The target is a MazF family transcriptional regulator from Maritimibacter sp.

Target sequence: MFDHTTTEKRPWAHEIGPGDVVLFAYPVADPESGARPKYRPCLVIEAEETAMGKRVVLAYGTSVPAKGPQGYTIAVRSATDLLVAGLEKPTRFDAGRLMSVSVHSSKFGIRDRATPVIGHLSSAALVRMNRVRARLHAEADMASERRRERATRSRFTVERRVRKQLVPHI

Starting minibinder sequence: MTYEELLERFKEYFPNDEIEISIGRGLPVVRIVDDPNDPIDLEFQSFDDAYDFLEENRDYFLRR

A model of the two together, with the target as the first chain:
Amino acid sequence: MFDHTTTEKRPWAHEIGPGDVVLFAYPVADPESGARPKYRPCLVIEAEETAMGKRVVLAYGTSVPAKGPQGYTIAVRSATDLLVAGLEKPTRFDAGRLMSVSVHSSKFGIRDRATPVIGHLSSAALVRMNRVRARLHAEADMASERRRERATRSRFTVERRVRKQLVPHI
Amino acid sequence: MTYEELLERFKEYFPNDEIEISIGRGLPVVRIVDDPNDPIDLEFQSFDDAYDFLEENRDYFLRR
């Protein structure tokens, strides 16, 4: 039985939003221990209110050099930007692989400060994040249109009789 | 890579978890439920990207 009278001890949950850097356990287990994954810095890309409560969309952070295309990465490198972000070493956030989680998730890494938030992006890095977000949204719109086109195309053997409803587009 | 192929691959790596694959905002979303009170939704750029994610992390997943 869960106890909803004690679930409110997360004042940071109302404040967490785009550009914040938080500690979160990525679902990859620690290979040396076989235990749950270690906490890693993740970038909050979006915050959403849903019927089931507030959720955040996180981008995984890593200091390992990227393999392959890097069009969705947000890099934090300068000493000033690292300090503001709460990072100890150059880090890139891969916004091509996103995690949507509840702000009540038990997987947030909370330290002595009782918050998983360790920093936030500088203004320059926020501009880069917003450019990546816009690109991802545009690509999602294109993928959604392509899926709708396939569904329409699968009815083509019938559409000659309803051609007035299918207008050539795009 | 098809929906069925990807689902089978995710179930191979997470055999004790509930796996759901859907389309969110035009992109594939894989839901992994290892704790019923704390599901995680993973969004990828394509089914092929999701498969690459599994292969890049295969040594970590097989310990579950």

Every structure and binding outcome here is predicted by computation, and none has been measured.

What happens when the binder's Gln45 goes to Arg and Asn57 to Tyr? Loop residue Gln45 hydrogen-bonds to target Tyr72 and the Gly96 backbone, while Asn57, in helix 2, grazes target Val28.

Result: Predicted affinity is about the same, so the starting design remains the current lead. In a shifted pose, Arg45 keeps target Tyr72 and trades Gly96 for a salt bridge to Glu139, while Tyr57 rests against target Val28. Gains and losses may cancel.

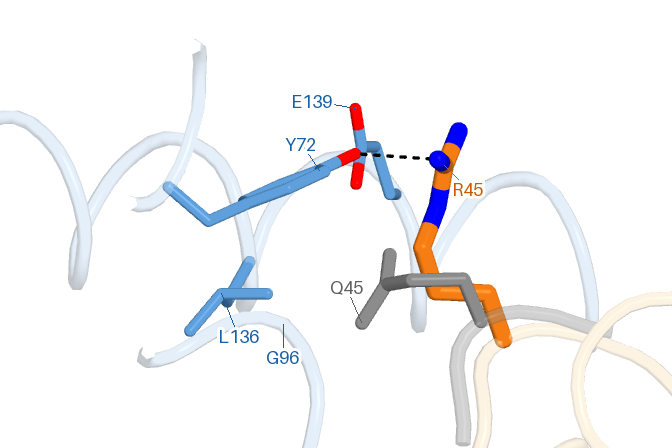
Gln45 to Arg, with the old side chain gray, the new one orange, and target Tyr72, Gly96 and Glu139 blue. Dashes in these pictures mark polar contacts in a single prediction; the description keeps to bonds found in a majority of the models.

How does Phe53 to Val fare? This helix 2 ring lies against target Tyr26 and Arg97.

Result: The predicted effect is negative, and the mutation is dropped. No reliable pose emerges, but valine is probably too short to fill the ring's place.

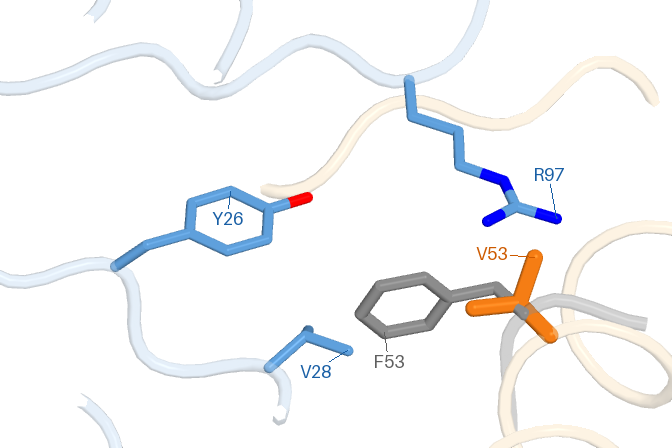
Phe53 to Val, beside target Tyr26, Val28 and Arg97.

What does Glu43 to Gln do? In strand 3, Glu43 pairs backbone to backbone with target Leu98.

Result: Predicted affinity is higher, making this the current lead. The backbone bond is unchanged, so the benefit may come from removing a negative charge.

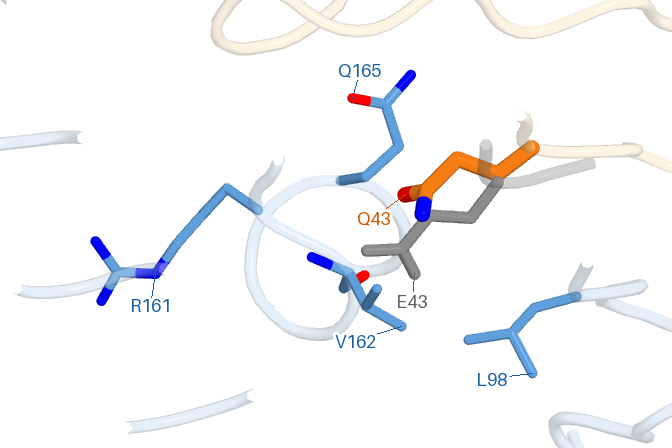
Glu43 to Gln, near target Leu98, Arg161 and Val162.

What follows from Phe44 to Asn with Gln45 to Tyr? These loop residues contact target Arg97 and Gly96, respectively.

Result: Predicted affinity is far lower, and neither is kept. The binder cannot be placed with confidence. Losing the ring against target Arg97 could matter, but this step does not separate the mutations.

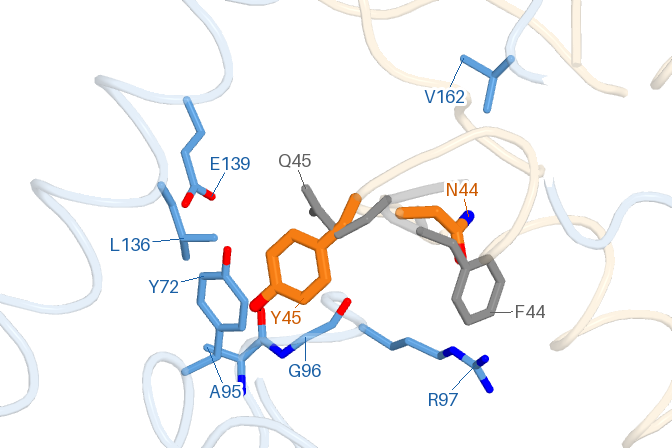
Phe44 to Asn and Gln45 to Tyr, by target Tyr72, Gly96 and Arg97.

What about Arg25 to Lys, Leu42 to Trp, Phe53 to Leu and Tyr60 to Arg? Loop residue Arg25 brushes target Arg147, and Leu42 in strand 3 meets target Met99. From helix 2, Phe53 touches target Arg97, and Tyr60 target Lys38 and Arg40.

Result: The predicted effect is neutral, and the current lead stands. The pose moves, with Trp42 adding target Tyr26 and Pro27, Leu53 touching target Val28 and Arg97, and Arg60 reaching target Pro31. Leucine may suffice at position 53, or its partners may compensate.

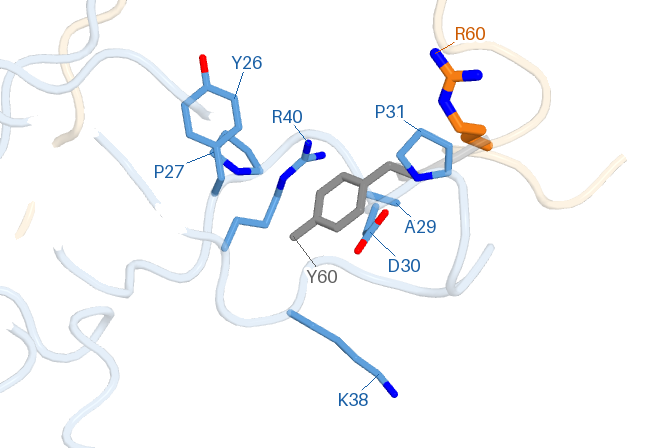
Tyr60 to Arg, near target Pro31, Lys38 and Arg40.

How do Tyr3 to Arg in helix 1 and Leu27 to Lys in strand 2 play out? Neither original residue touches the target consistently.

Result: The predicted effect is positive, and both are carried forward. The binder shifts, and Lys27 forms a salt bridge with target Glu139, while Arg3 makes no lasting contact. The new charge pair is a plausible cause, though it is not tested alone.

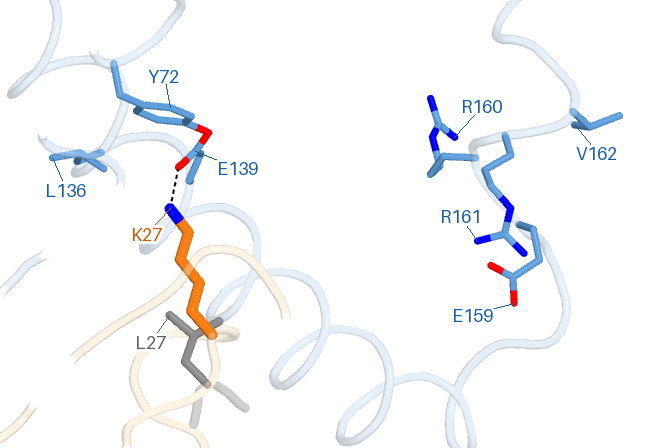
Leu27 to Lys, near target Tyr72, Leu136 and Glu139.

What comes of Arg25 to Met, Asp38 to Leu, Glu56 to Val and Tyr60 to Phe? Arg25 touches target Ala140, and loop residue Asp38 hydrogen-bonds to target Ser105. In helix 2, Glu56 pairs with target Arg97, and Tyr60 meets target Tyr26 and Lys38.

Result: Predicted affinity is lower, so the set is discarded. Leu38 settles against target His104, and Val56 loses contact. Removing two polar interactions may be the cost, even though binder Asp52 picks up target Arg97.

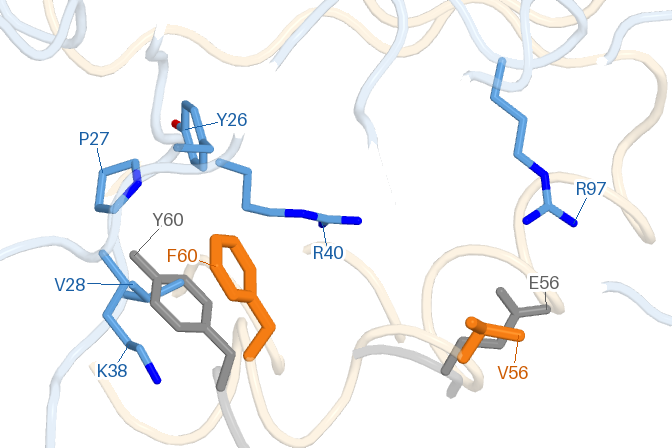
Tyr60 to Phe and Glu56 to Val, with target Tyr26, Lys38 and Arg97.

What if Asp34 goes to Asn, Leu42 to Ile, Gln45 to Asp and Arg63 to Val? Loop residue Asp34 forms a salt bridge with target Lys107. Leu42 touches target Met99, Gln45 target Tyr72 and Gly96, and Arg63, in helix 2, target Ser33.

Result: The predicted effect is strongly negative, and the current lead holds. Asn34 makes only a hydrogen bond to target Lys107, the shorter Asp45 hardly reaches its partners, and binder Lys27 loses its salt bridge. These losses probably add up.

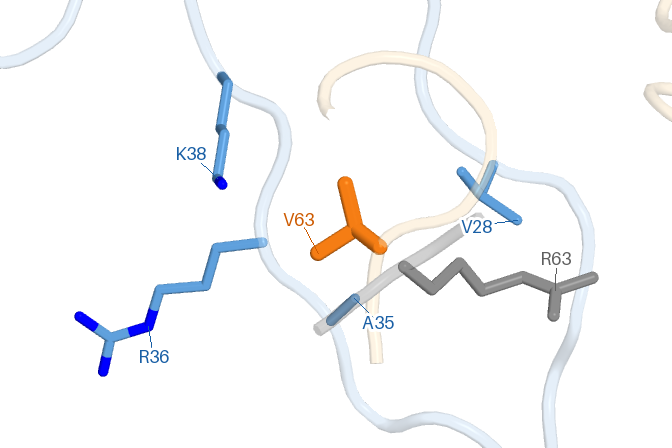
Arg63 to Val near target Val28 and Ala35, with the old binder laid onto the new pose.

Where does Ile40 to Tyr take the design? This strand 3 residue sits against target Met99, Val101 and Lys107.

Result: Higher predicted affinity makes this the current lead. Tyr40 lies against target Pro27 and Met99, and binder Asp38 gains bonds to target Ser106 and Lys107. The larger ring may favor a shifted pose that seats this acidic loop better.

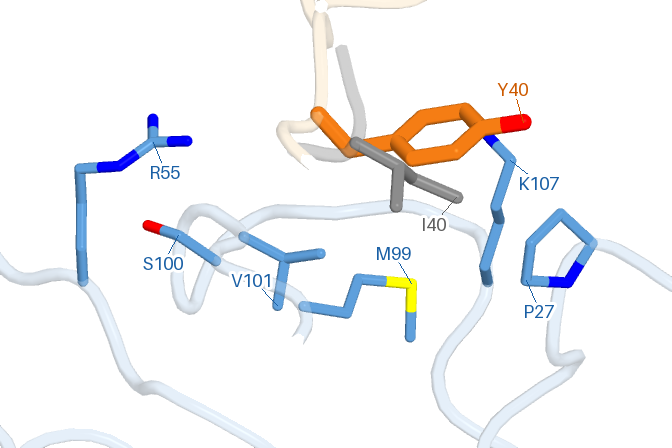
Ile40 to Tyr, among target Pro27, Met99, Val101 and Lys107.

What is the effect of Ile19 to Val? This strand 1 position has no stable target contact.

Result: Predicted affinity is essentially unchanged, and Ile19 stays. Valine also makes no lasting contact, which probably explains the indifference.

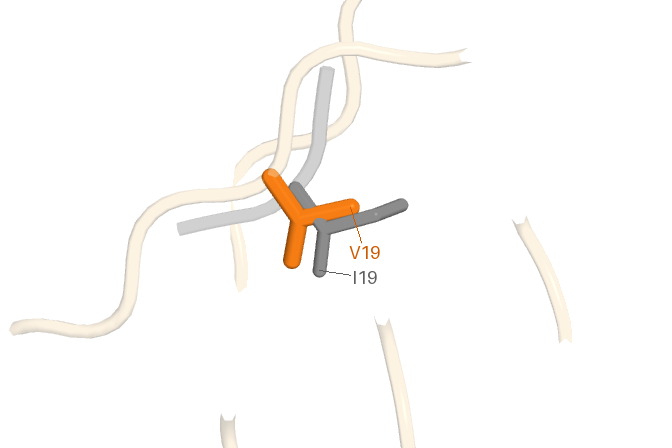
Ile19 to Val, with no target residue close enough to draw.

How does the design respond to Phe53 to Met? The ring now rests on target Val28.

Result: Predicted affinity is much lower, so Phe53 stays. Met53 touches target Arg97 instead, and binder Asn57 also loses target Val28. A flexible chain may support this patch less well than a ring.

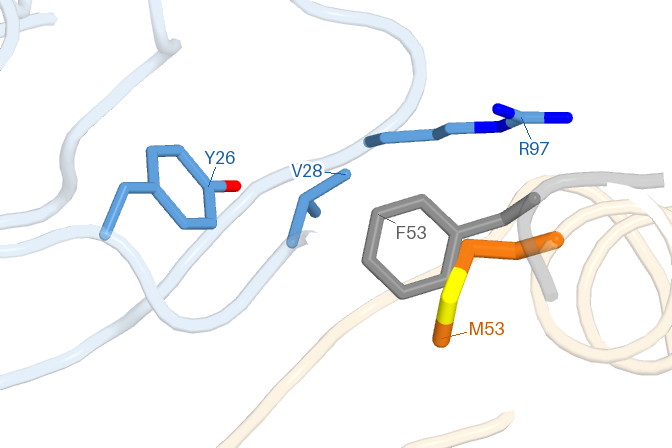
Phe53 to Met, beside target Tyr26, Val28 and Arg97.

What does Asp59 to Ala bring? This helix 2 residue has no regular partner on the target.

Result: The predicted effect is neutral, leaving the current lead in place. Alanine finds no partner either, suggesting a tolerant position.

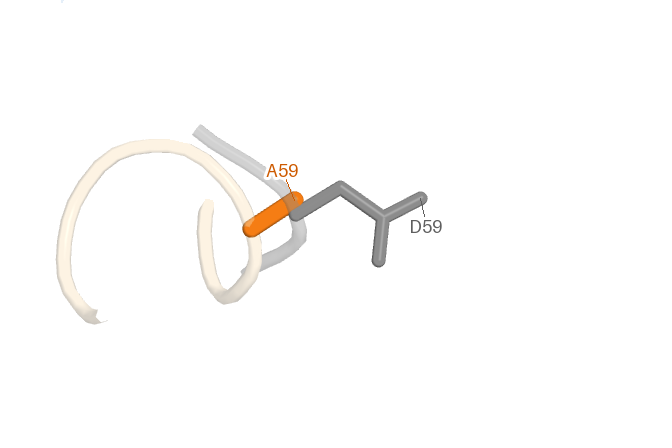
Asp59 to Ala, with no target residue near enough to show.

And Glu56 to Trp? The glutamate touches target Lys67 and forms a salt bridge with target Arg97.

Result: The mutation is rejected, with far lower predicted affinity. Trp56 makes no steady contact, so it seemingly gives up a charge pair for nothing.

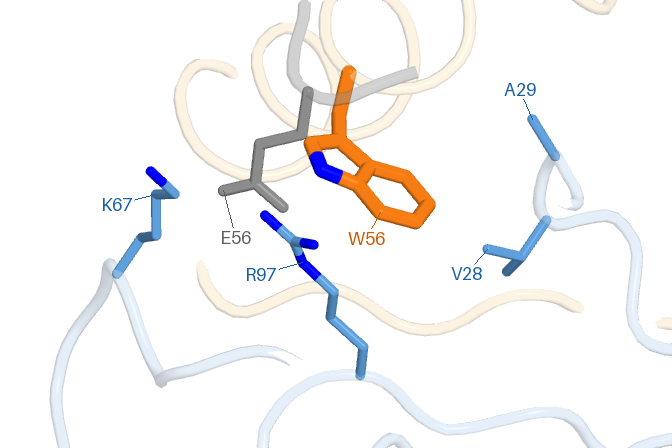
Glu56 to Trp, near target Lys67 and Arg97.

What happens with Glu4 to Arg, Arg25 to Met, Asp49 to Phe and Tyr60 to Phe? Glu4, in helix 1, lacks a steady contact. Arg25 and helix 2's Asp49 form salt bridges with target Glu48 and Arg97, respectively, and Tyr60 touches target Ala29.

Result: The predicted effect is negative, and none is kept. In an altered pose, Phe49 meets target Tyr72, Asp94 and Gly96, but both salt bridges vanish, as does that of binder Lys27. The new packing apparently cannot replace them.

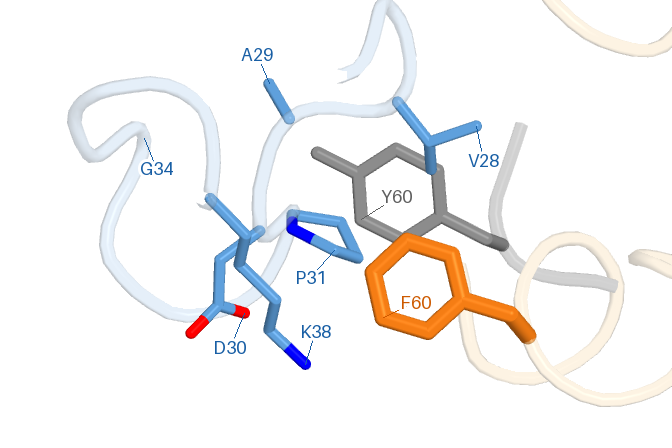
Tyr60 to Phe, near target Val28 and Ala29.

How about Arg3 to Tyr, Asp34 to Gln, Gln43 to Asp and Phe44 to Ser? Arg3 has no consistent contact, while the others engage target Lys107, Leu98 and Arg97, in that order.

Result: Predicted affinity is far lower, and the current lead is retained. With no trustworthy pose, contacts cannot explain the drop, though both steps that replace Phe44 fare badly.

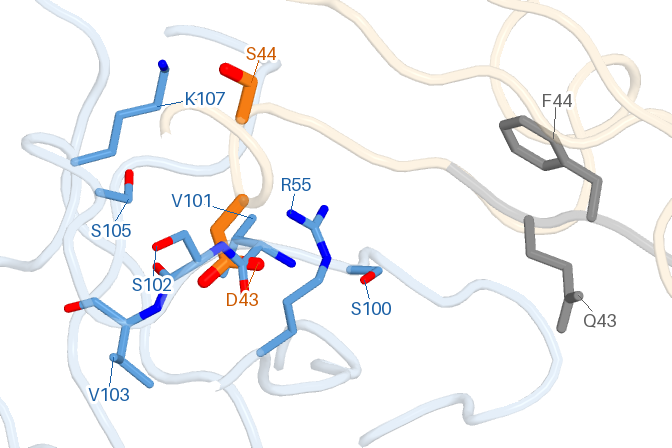
Gln43 to Asp and Phe44 to Ser, laid onto the earlier design's pose, with target Arg55, Ser100 and Lys107.

What does Asp49 to Tyr do alone? The aspartate pairs with the charge of target Arg97.

Result: A large negative predicted effect keeps Asp49 in place. The binder shifts, and Tyr49 lies against target Tyr72 and Gly96. As with phenylalanine, a ring seems a poor exchange for the salt bridge.

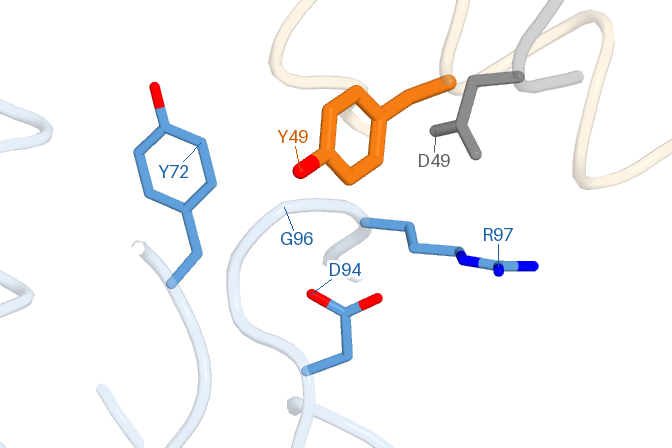
Asp49 to Tyr, by target Tyr72, Gly96 and Arg97.

What follows from Ser22 to Val, Asp41 to Ser, Asp59 to Ala and Arg63 to Ser? Asp41, in strand 3, shares a backbone hydrogen bond with target Ser100. Ser22, in strand 1, and the other two make no steady contact.

Result: Predicted affinity is higher, and all four join the current lead. Ser41 keeps the backbone bond, binder Phe53 regains target Arg97, and Tyr40 loses target Pro27. The contacts offer no clear explanation, and Asp59 to Ala alone is neutral.

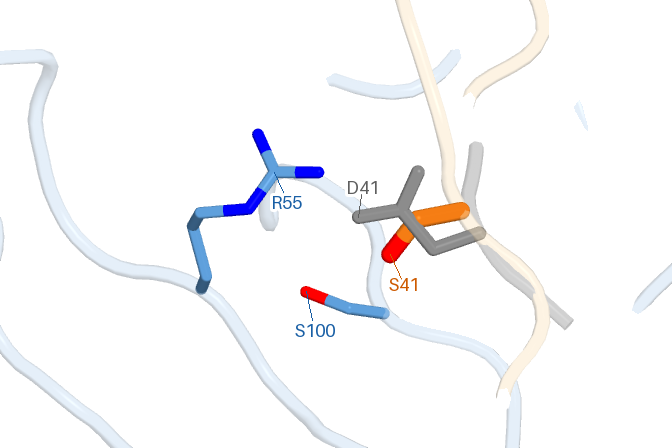
Asp41 to Ser, beside target Arg55 and Ser100.

What comes of Ser41 to Pro, Gln43 to Asp, Asp49 to Glu and Tyr60 to Phe? The first two pair with the backbone of target Ser100 and Leu98. Asp49 engages target Arg97, and Tyr60 covers target Val28 and Ala29.

Result: The predicted effect is strongly negative, and the set is dropped. No dependable pose is found. Proline lacks a backbone amide hydrogen and may disrupt strand pairing, although the other mutations could contribute.

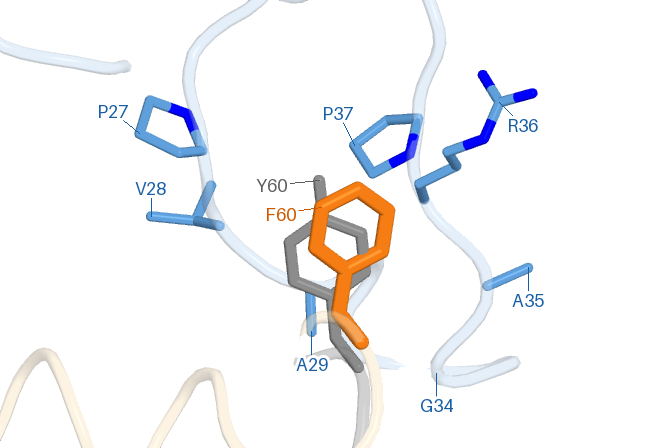
Tyr60 to Phe, laid onto the earlier design's pose, near target Val28 and Ala29.

The best design carries Tyr3 to Arg, Ser22 to Val, Leu27 to Lys, Ile40 to Tyr, Asp41 to Ser, Glu43 to Gln, Asp59 to Ala and Arg63 to Ser. Its predicted affinity is far higher than the starting design's, and its interface is modelled with confidence.

Final sequence: MTREELLERFKEYFPNDEIEIVIGRGKPVVRIVDDPNDPYSLQFQSFDDAYDFLEENRAYFLSR

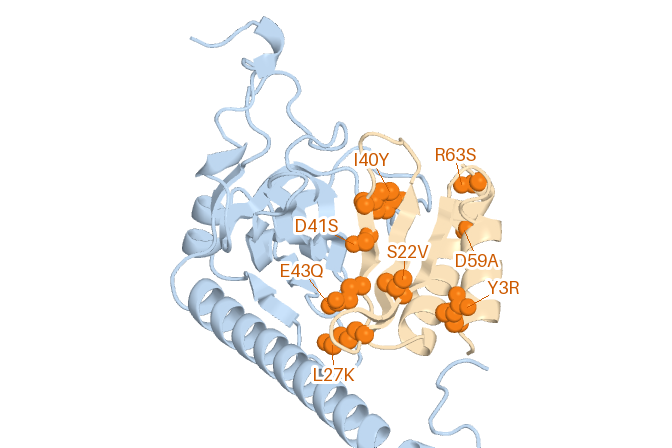
The final complex, with the target pale blue, the binder pale orange, and side chains that differ from the start as orange spheres.

The predictions favor a binder whose strand 3 pairs with target Ser100 and Leu98 through positions 41 and 43, here uncharged serine and glutamine, while Tyr40 and Leu42 cover target Met99. Around target Arg97, they favor acids at binder positions 49 and 56 and phenylalanines at 44 and 53.

Complementary charges surround this core: binder Asp34 and Asp38 face target Lys107, Arg25 faces target Glu48, and Lys27 faces target Glu139. Binder Gln45 hydrogen-bonds to target Tyr72 and Gly96, while binder Asn57 and Tyr60 cover target Val28 and Ala29.

The clearest predicted penalties come from replacing binder Asp49 or Glu56 with an aromatic ring, or Phe53 with valine or methionine. Proline at 41, aspartate at 43, small polar residues at 44 and phenylalanine at 60 also call for caution, though each appears only alongside other mutations.